Interviewer: The target is ribosomal RNA small subunit methyltransferase I from Leptospira biflexa serovar Patoc.

Target sequence: MAYKREKGLLYVVATPIGNMGDITLRAIDVLKEVDLVLCESAKETKSLFHKLGISTPVLALYKDHSETPFANVLEQLKQGKSMALVSDAGTPGVSDPGSQMVRTARENGISIVPVPGASALTALLSVSGFQVNPTYFLGFLSEKPSKKRRELERAREIEGLIVFYESVHKLPRLYPILEELFPETEVLMGRELTKAFEEVVYYANPRELANNPPNAKGEFVFLLNHRKKSLKGNSDSTDM

Starting minibinder: SEEEKTRKMREIAKQFGLELKVKPDPESGRNFWFFYIRNVKVIDDLLAEIRRRGFTEDDLTFVALNLVPEN

The predicted pose of the binder on its target:
């Protein structure tokens, strides 16, 4: 049997989205044991690690460059180093750039291991009471109003839950688009989830949202329950 | 003495030919030390030197690395 050089592991580790109590025990163990933690913001990650007593080295990868310097990170993985990938909050790979690192590592034979945990997406879904199948996750909508509108128009073409993130500064431009495209659609808004002043607010339609806007601070998740309103108490069942 | 620790970190950065940025953290009253590196292979030697200079594991929770492009 030929001797083979063992390759390292890349863990994809979820971190809290606003509450330290949401880090998992397994996440702490993995973050302490890996040789290097890859992140977006070195300061944000080290702040978290200091609070948790984690001294593992943290390396911020430059994400705005079209050519990423993954080559020397990948070589360390190939030589048997273990690493963890985190984002600034929540679950890596839900929004780029974590997915590029994961894809590159997989293409090079590195085992990828999920360490599940906090996610604003699943947190809000879990408290919605809406039928979640299907769900269309749009991530952060584009900043330009015309692109934002186009993204929502595409999502409107098929019935289901539409989920997206939005920043506070873009809410005024969002509301008119929602009122136009989804005039009768139920909305669930989550703001500052898991934090001391979190809000989860149900609106029967976007006009109610626009007339009763949430506190204009923090990070937002929106669910649109985009379905036909005709629910005549049908007893039809669909076998799964 | 955060000032003395930062002076030593600047000496270490100079020894390795690395840029160092120092950012105070109001929450802890401490300084974060950001080393800008071009090759991850330097990390082990850098951290070993930081430890050799008497920095504790608690101090290392304030050390961070940024990987920068080769150009």
């Amino acid at each position: 049997m030929a001797y083979k050089r063992e390759k390292g592991l890349l863990y994809v580790v979820a971190t809290p989205i606003g509450n330290m109590g949401d880090i998992t025990l397994r996440a702490i163990d993995v973050l302490k044991e890996v040789d290097l933690v890859l992140c977006e913001s070195a300061k944000e990650t080290k702040s978290l690690f200091h609070k948790l007593g984690i001294s593992t080295p943290v390396l911020a990868l430059y994400k705005d460059h079209s050519e990423t310097p993954f080559a020397n990170v990948l070589e360390q993985l190939k030589q048997g180093k273990s690493m963890a990938l985190v984002s600034d909050a929540g679950t890596p790979g839900v929004s780029d750039p974590g997915s590029q690192m994961v894809r590159t590592a997989r293409e090079n034979g590195i085992s990828i291991v999920p360490v599940p945990g906090a996610s604003a997406l699943t947190a809000l879904l879990s408290v919605s009471g809406f039928q979640v199948n299907p769900t269309y996750f749009l991530g952060f909508l584009s900043e330009k109003p015309s692109k934002k509108r186009r993204e929502l128009e595409r999502a409107r073409e098929i019935e289901g839950l539409i989920v997206f993130y939005e920043s506070v500064h873009k809410l005024p431009r969002l509301y008119p688009i929602l009122e136009e495209l989804f005039p009768e659609t139920e909305v669930l808004m989550g703001r500052e989830l898991t934090k001391a002043f979190e809000e989860v607010v149900y609106y029967a339609n976007p006009r109610e949202l626009a007339n009763n806007p949430p506190n204009a601070k923090g990070e937002f998740v929106f669910l649109l329950n985009h379905r036909k309103k005709s629910l005549k108490g049908n007893s039809d069942s669909t076998d799964m | 003495s955060e000032e003395e620790k930062t002076r030593k970190m600047r000496e270490i950065a100079k020894q390795f030919g690395l840029e160092l940025k120092v950012k105070p953290d109001p929450e802890s009253g401490r300084n974060f030390w950001f080393f800008y590196i071009r090759n991850v292979k330097v990390i082990d030697d850098l951290l070993a030197e930081i430890r050799r200079r008497g920095f504790t594991e608690d101090d290392l929770t304030f050390v961070a690395l940024n990987l920068v492009p080769e150009n």

Designer: Every structure and binding outcome discussed here is computed, not measured.

Interviewer: What happens with F32L in the binder?

Designer: Computed binding goes down. Phe32, on the binder's second strand, lies against Lys43, Lys46 and Ser47 of a target helix, whereas leucine reaches only Lys43. The broad ring probably covers the nonpolar stems of those lysines better. The starting design remains the baseline.

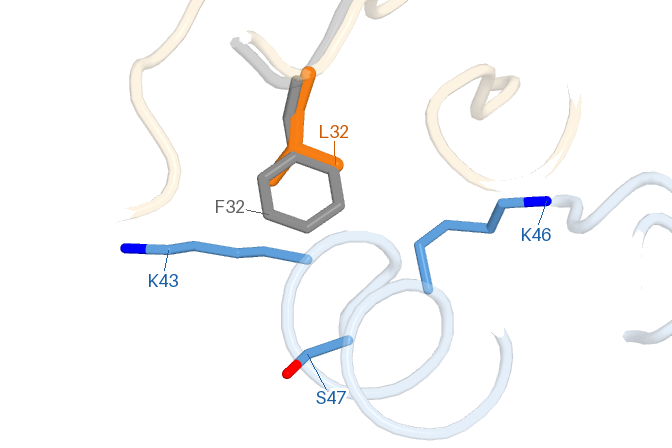
F32L beside target Lys43, Lys46 and Ser47, with the old side chain gray, the new one orange and target residues blue. Here and below, any dashes link polar atoms that lie close in one sampled model; the text goes by what most predictions agree on, which may be fewer bonds.

Interviewer: How does V40L+K41S compare?

Designer: It ranks about level, so the baseline stays. In the binder's second helix, Leu40 keeps valine's contacts with target Asn72, Val73 and Gln76 and adds Leu59, while Ser41 gives up lysine's faint touch on Gln76. Binder Ile37 and Leu65 both lose target Leu59, so the packing may simply be redistributed.

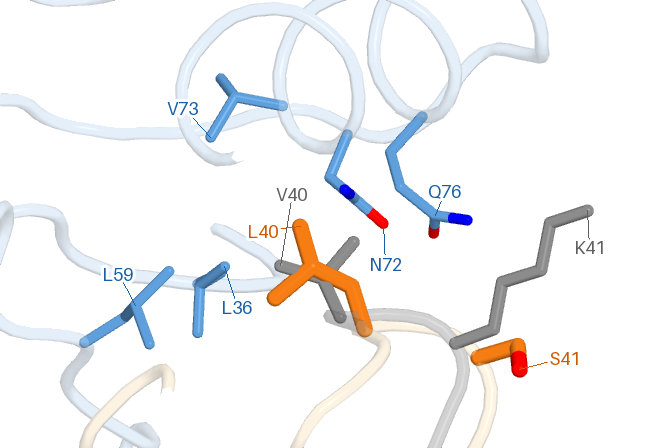
V40L+K41S with target Leu36, Leu59, Asn72, Val73 and Gln76.

Interviewer: And K23E+N66I?

Designer: That is a predicted gain, and it becomes the baseline. Lys23, on the binder's first strand, has no stable partner, but glutamate forms a salt bridge with target Lys43. On the third strand, Asn66 grazes target Ala42, Leu59 and Ala60, and isoleucine grazes just the last two. Swapping a like charge for an opposite one near Lys43 is a plausible cause, though neither edit is tested alone.

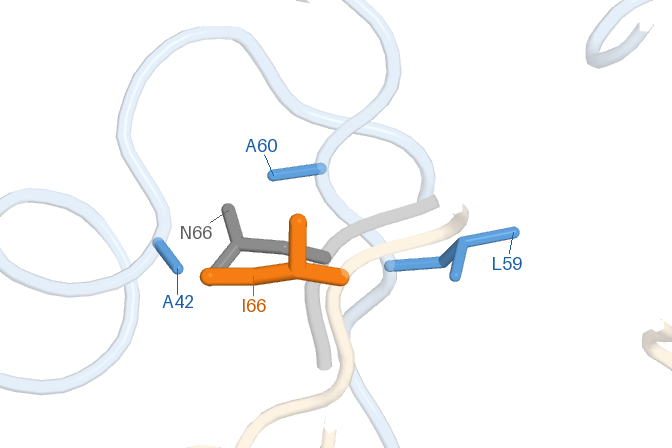
N66I near target Ala42, Leu59 and Ala60.

Interviewer: What does L60N+L67W do on that baseline?

Designer: Computed binding is essentially unchanged, and neither edit is kept. Binder position 60 hydrogen bonds to target Lys46 through the backbone with either side chain. At binder position 67, tryptophan preserves leucine's backbone bond to target Ala60 and its packing against Leu61 and Pro69, but trades Leu59 for Asn72. The surviving backbone bonds may explain the tolerance.

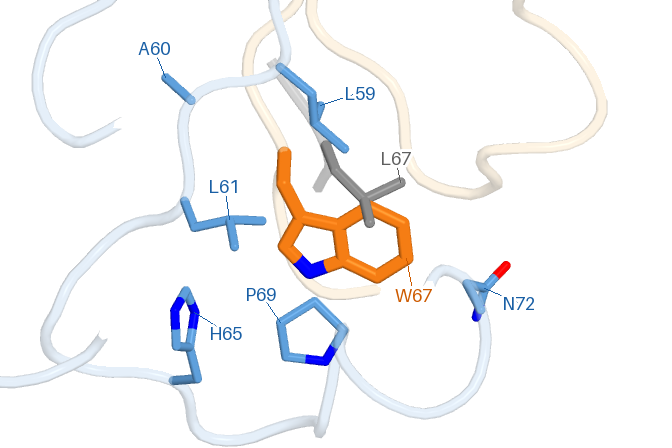
L67W among target Leu59, Ala60, Leu61, Pro69 and Asn72.

Interviewer: What about N39D?

Designer: It is computed to be neutral and is set aside. This residue sits in the loop before the binder's second helix and only brushes target Asn72, whether as an amide or an acid. The added charge seems to have little to interact with.

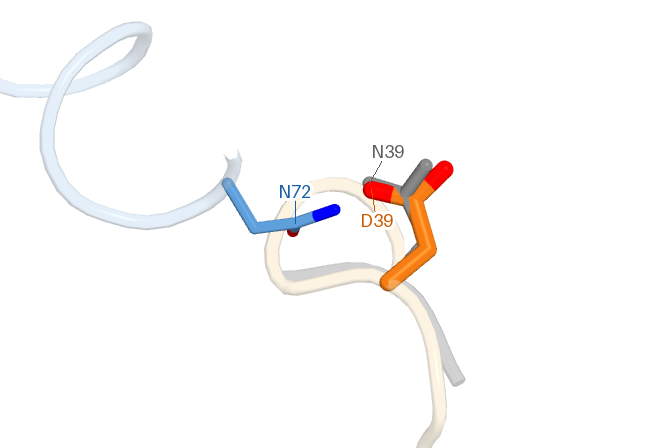
N39D next to target Asn72.

Interviewer: How does the mutant N39S+F62R fare?

Designer: It ranks alongside the baseline, which stands. Binder Ser39 turns that light touch on target Asn72 into a hydrogen bond, and Arg62, in the third helix, rests against target His50 as phenylalanine does. Elsewhere some packing is added, but the losses include the salt bridge from binder Glu27 to target Lys51. These shifts may cancel.

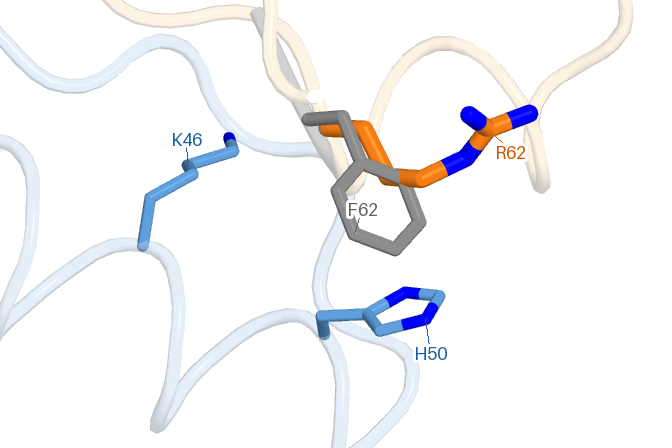
F62R with target Lys46 and His50.

Interviewer: What if binder Glu27 is shortened, with E27D?

Designer: There is no appreciable predicted change, so glutamate stays. Both acids form the salt bridge from this binder loop to target Lys51, which suggests that the loop can accommodate either length.

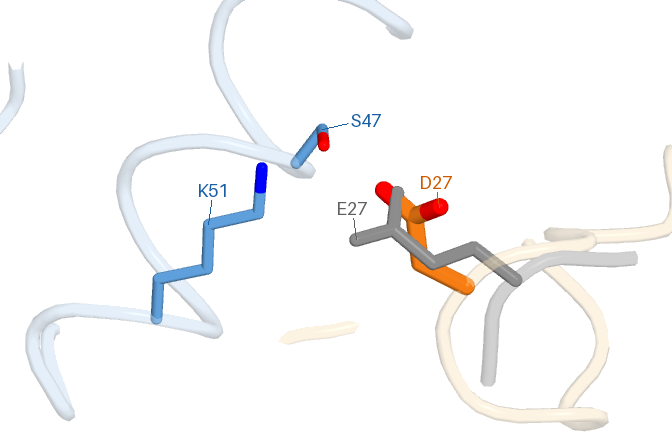
E27D near target Ser47 and Lys51.

Interviewer: What comes of I66W?

Designer: A predicted loss, so isoleucine is retained. Binder Ile66 only skims target Leu59 and Ala60, while tryptophan settles against Ala60 and Tyr62. The contacts don't explain this result. The bulky ring might strain the fit where binder and target strands pair, but that is conjecture.

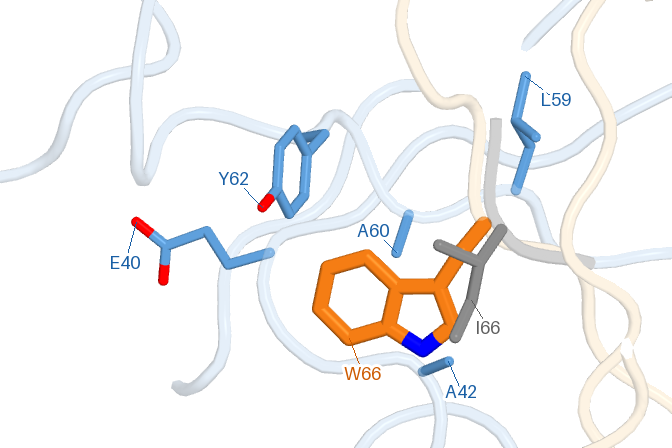
I66W beside target Glu40, Ala42, Leu59, Ala60 and Tyr62.

Interviewer: Where does V40I+E57N land?

Designer: It probably ranks lower, and it is not carried forward. Binder Ile40 still lies against target Asn72 and Gln76 but lacks the backbone hydrogen bond to Asn72 seen with valine. In the binder's third helix, Asn57 touches target Ser55 without the hydrogen bond that glutamate makes. Either missing bond could contribute.

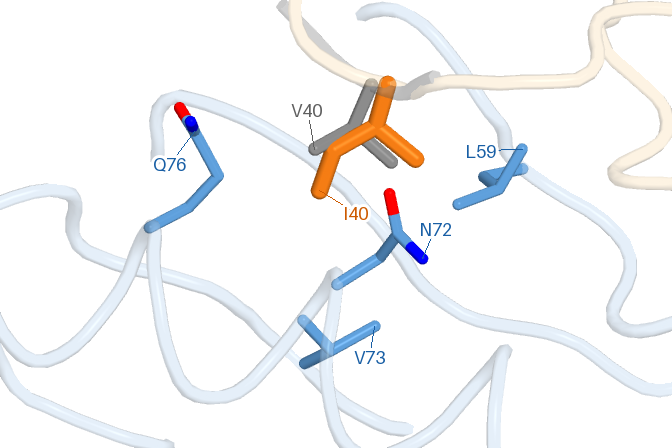
V40I with target Leu59, Asn72, Val73 and Gln76.

Interviewer: And L47V?

Designer: Computed binding goes up slightly, and Val47 joins the baseline. Both leucine and valine reach from the binder's second helix to target Pro57, so the contacts offer no clear reason. The smaller hydrophobic side chain may sit a little more comfortably against the proline ring.

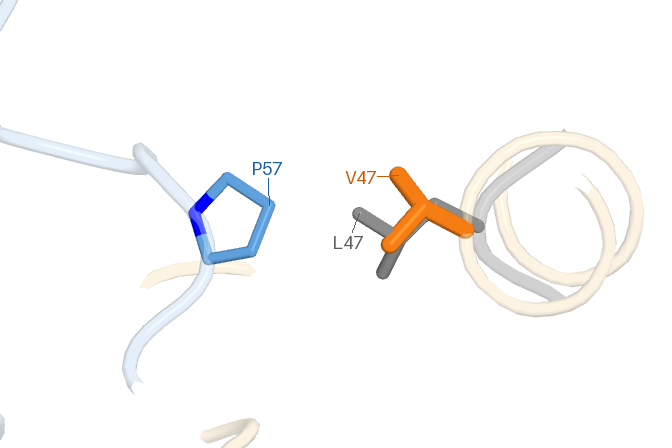
L47V next to target Pro57.

Interviewer: What is the result for P24V+T61Q?

Designer: A slight predicted loss, so both edits are dropped. Binder position 24, on the first strand, hardly meets target Lys43 either way. In the third helix, Gln61 keeps threonine's hydrogen bond to target His50 and its packing with His50 and Ser55, and adds Gly53. Binder Ile37 loses target Leu59. That, or the removal of a rigid proline, might matter, but the two edits can't be separated.

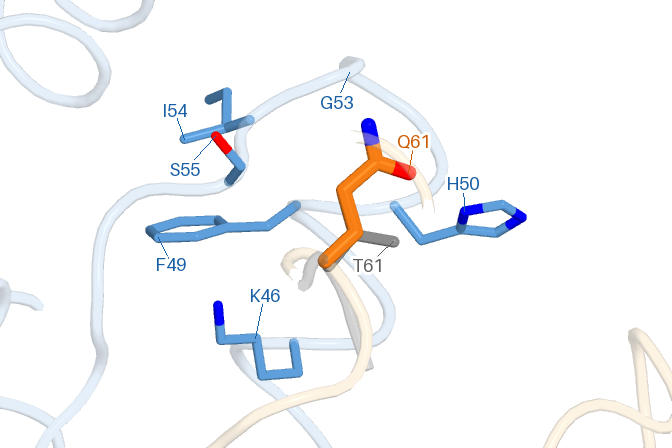
T61Q among target His50, Gly53, Ile54 and Ser55.

Interviewer: How about T61H by itself?

Designer: Computed binding holds steady, and threonine stays. Like threonine, histidine hydrogen bonds to target His50 and contacts His50 and Ser55, and it also reaches Gly53. The site appears to have room for a larger polar residue without rewarding it.

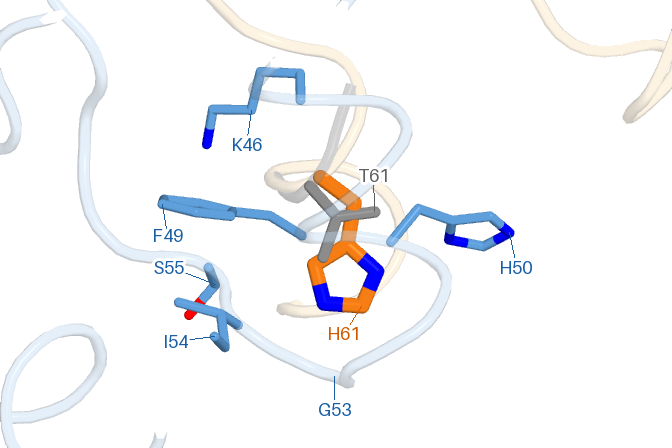
T61H with target His50, Gly53, Ile54 and Ser55.

Interviewer: And T61I?

Designer: That edit is computed to be unfavorable and is left out. Isoleucine lies against target His50, Gly53 and Ser55, and a backbone bond to Lys46 appears, but its side chain cannot hydrogen bond to His50. Since histidine keeps that bond and is neutral, a polar group probably helps here. The glutamine mutant, with its accompanying edit, shows that keeping the bond is no guarantee.

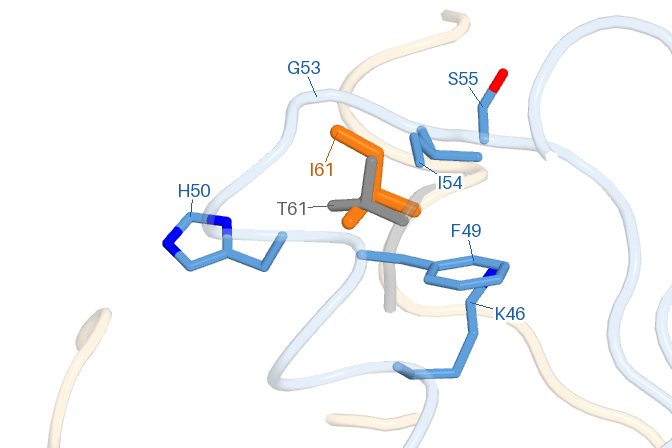
T61I near target Lys46, His50, Gly53 and Ser55.

Interviewer: What does I43Y+T61Q give?

Designer: It ranks lower, leaving the baseline as it is. Ile43, in the binder's second helix, sits against target Leu36 and Pro57, and tyrosine extends to Asp35 as well. Binder Gln61 makes the same contacts as before. Among other shifts, binder Val40 loses its backbone bond to target Asn72, and binder Leu67 leaves target Pro69. Tyrosine may crowd this hydrophobic patch, but neither edit is isolated.

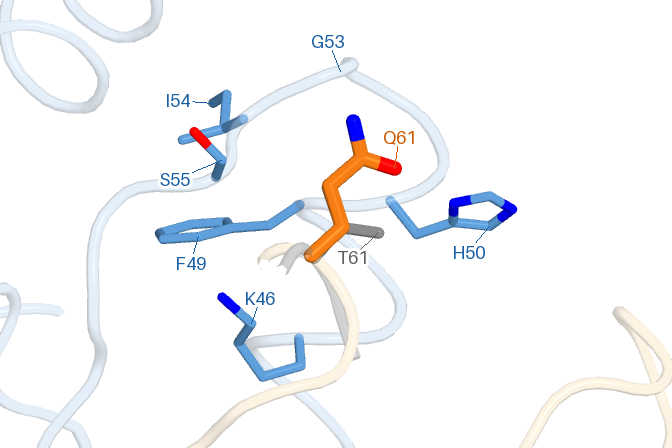
T61Q beside target Lys46, His50, Gly53 and Ser55.

Interviewer: How do N39D+V40L behave together?

Designer: The pair is computed to be neutral and is not adopted. Binder Asp39 loses the faint contact with target Asn72. Leu40 adds target Leu36 and Leu59 to valine's packing partners but gives up the backbone bond to Asn72. Once again, a mutant with leucine here covers more surface without a predicted gain.

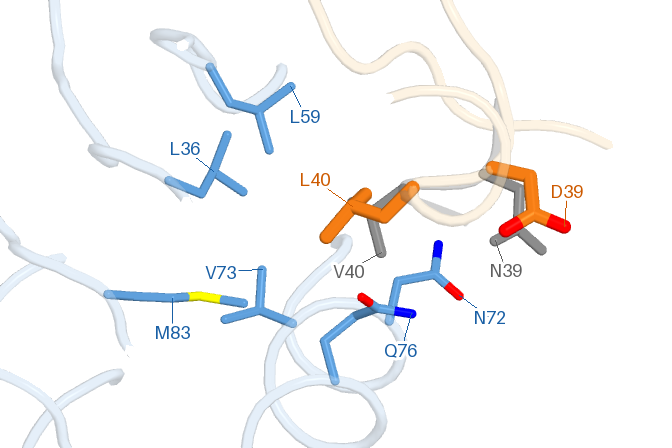
N39D+V40L with target Leu36, Leu59, Asn72, Val73 and Gln76.

Interviewer: And N39D alone, now that the binder has Val47?

Designer: It again ranks about the same, so asparagine remains. Either residue only grazes target Asn72. Binder Lys41 loses a salt bridge to target Glu75, and binder Val47 slips off target Pro57, which suggests that neither contact is decisive.

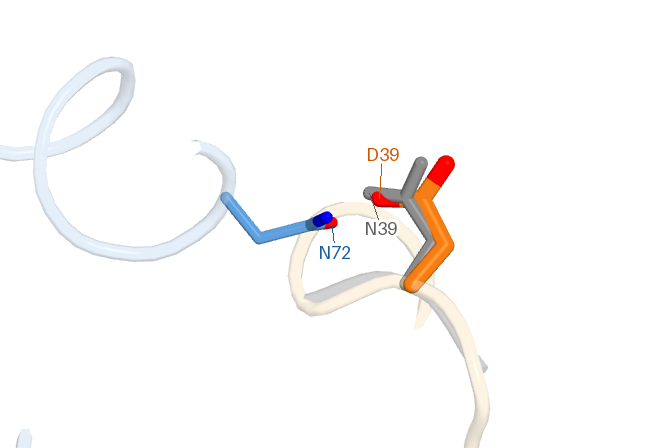
N39D beside target Asn72.

Interviewer: What happens with D44W?

Designer: It brings a slight predicted gain and enters the baseline. Asp44, in the binder's second helix, forms a salt bridge with target Lys81. Tryptophan instead spreads across target Asp35, Leu36, Gln76 and Lys81, and hydrogen bonds to Gln76. A broad ring with a hydrogen bond donor seems to suit this partly polar, partly greasy surface enough to offset the lost charge pair.

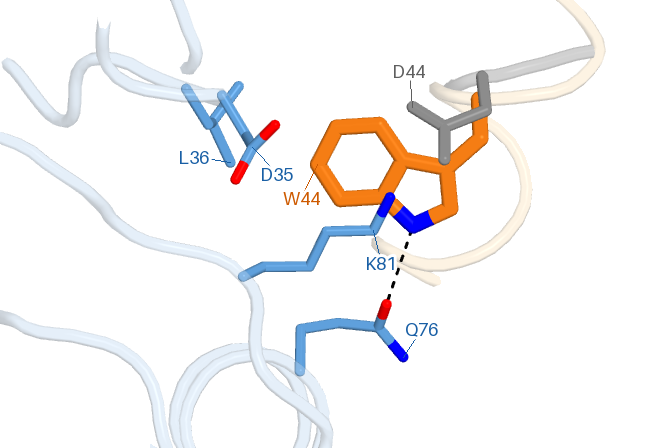
D44W among target Asp35, Leu36, Gln76 and Lys81.

Interviewer: Which design ranks highest overall?

Designer: The one carrying K23E+N66I+L47V+D44W. It ranks far higher than the start, and its interface is predicted with confidence.

Final sequence: SEEEKTRKMREIAKQFGLELKVEPDPESGRNFWFFYIRNVKVIWDLVAEIRRRGFTEDDLTFVALILVPEN

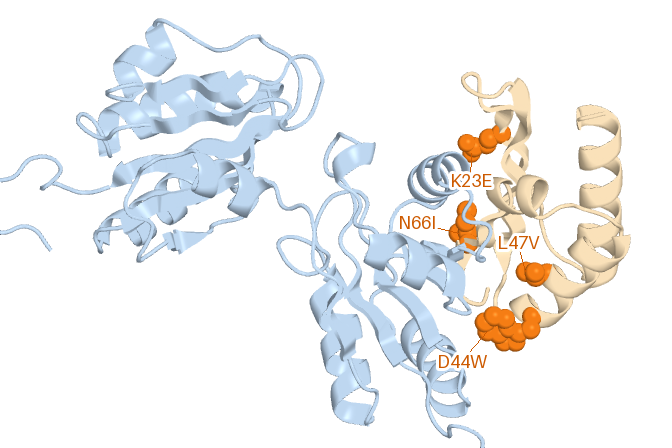
The whole final complex, with the target pale blue, the binder pale orange and the side chains that differ from the start as orange spheres.

Interviewer: So what does this target want from a binder?

Designer: The predictions favor a paired strand with packing on both sides. Binder Leu65 and Leu67 make backbone hydrogen bonds to the target strand spanning Val58 to Ala60, and their side chains join binder Ile37 around target Leu59.

On one side, the favored binder helix has compact hydrophobic residues: Val40 against target Asn72, Val73 and Gln76, Ile43 against target Leu36 and Pro57, and Val47 also against that proline. Tryptophan has a small predicted edge over aspartate at binder position 44.

On the other side, the models favor aromatic rings and acids facing the target's lysine-rich helix. Binder Phe32 and Phe34 cover its surface, while Glu23 and an acid at position 27 pair with target Lys43 and Lys51. Binder position 61 does best with threonine or histidine, hydrogen bonded to target His50, and binder Glu57 supplies a bond to target Ser55.

The predictions argue against leucine at binder position 32, isoleucine at 61 and tryptophan at 66. Tyrosine at 43 and glutamine at 61 are suspect, though seen only in paired edits. Extra bulk often adds contacts here without raising computed binding, so a larger footprint alone is a poor guide.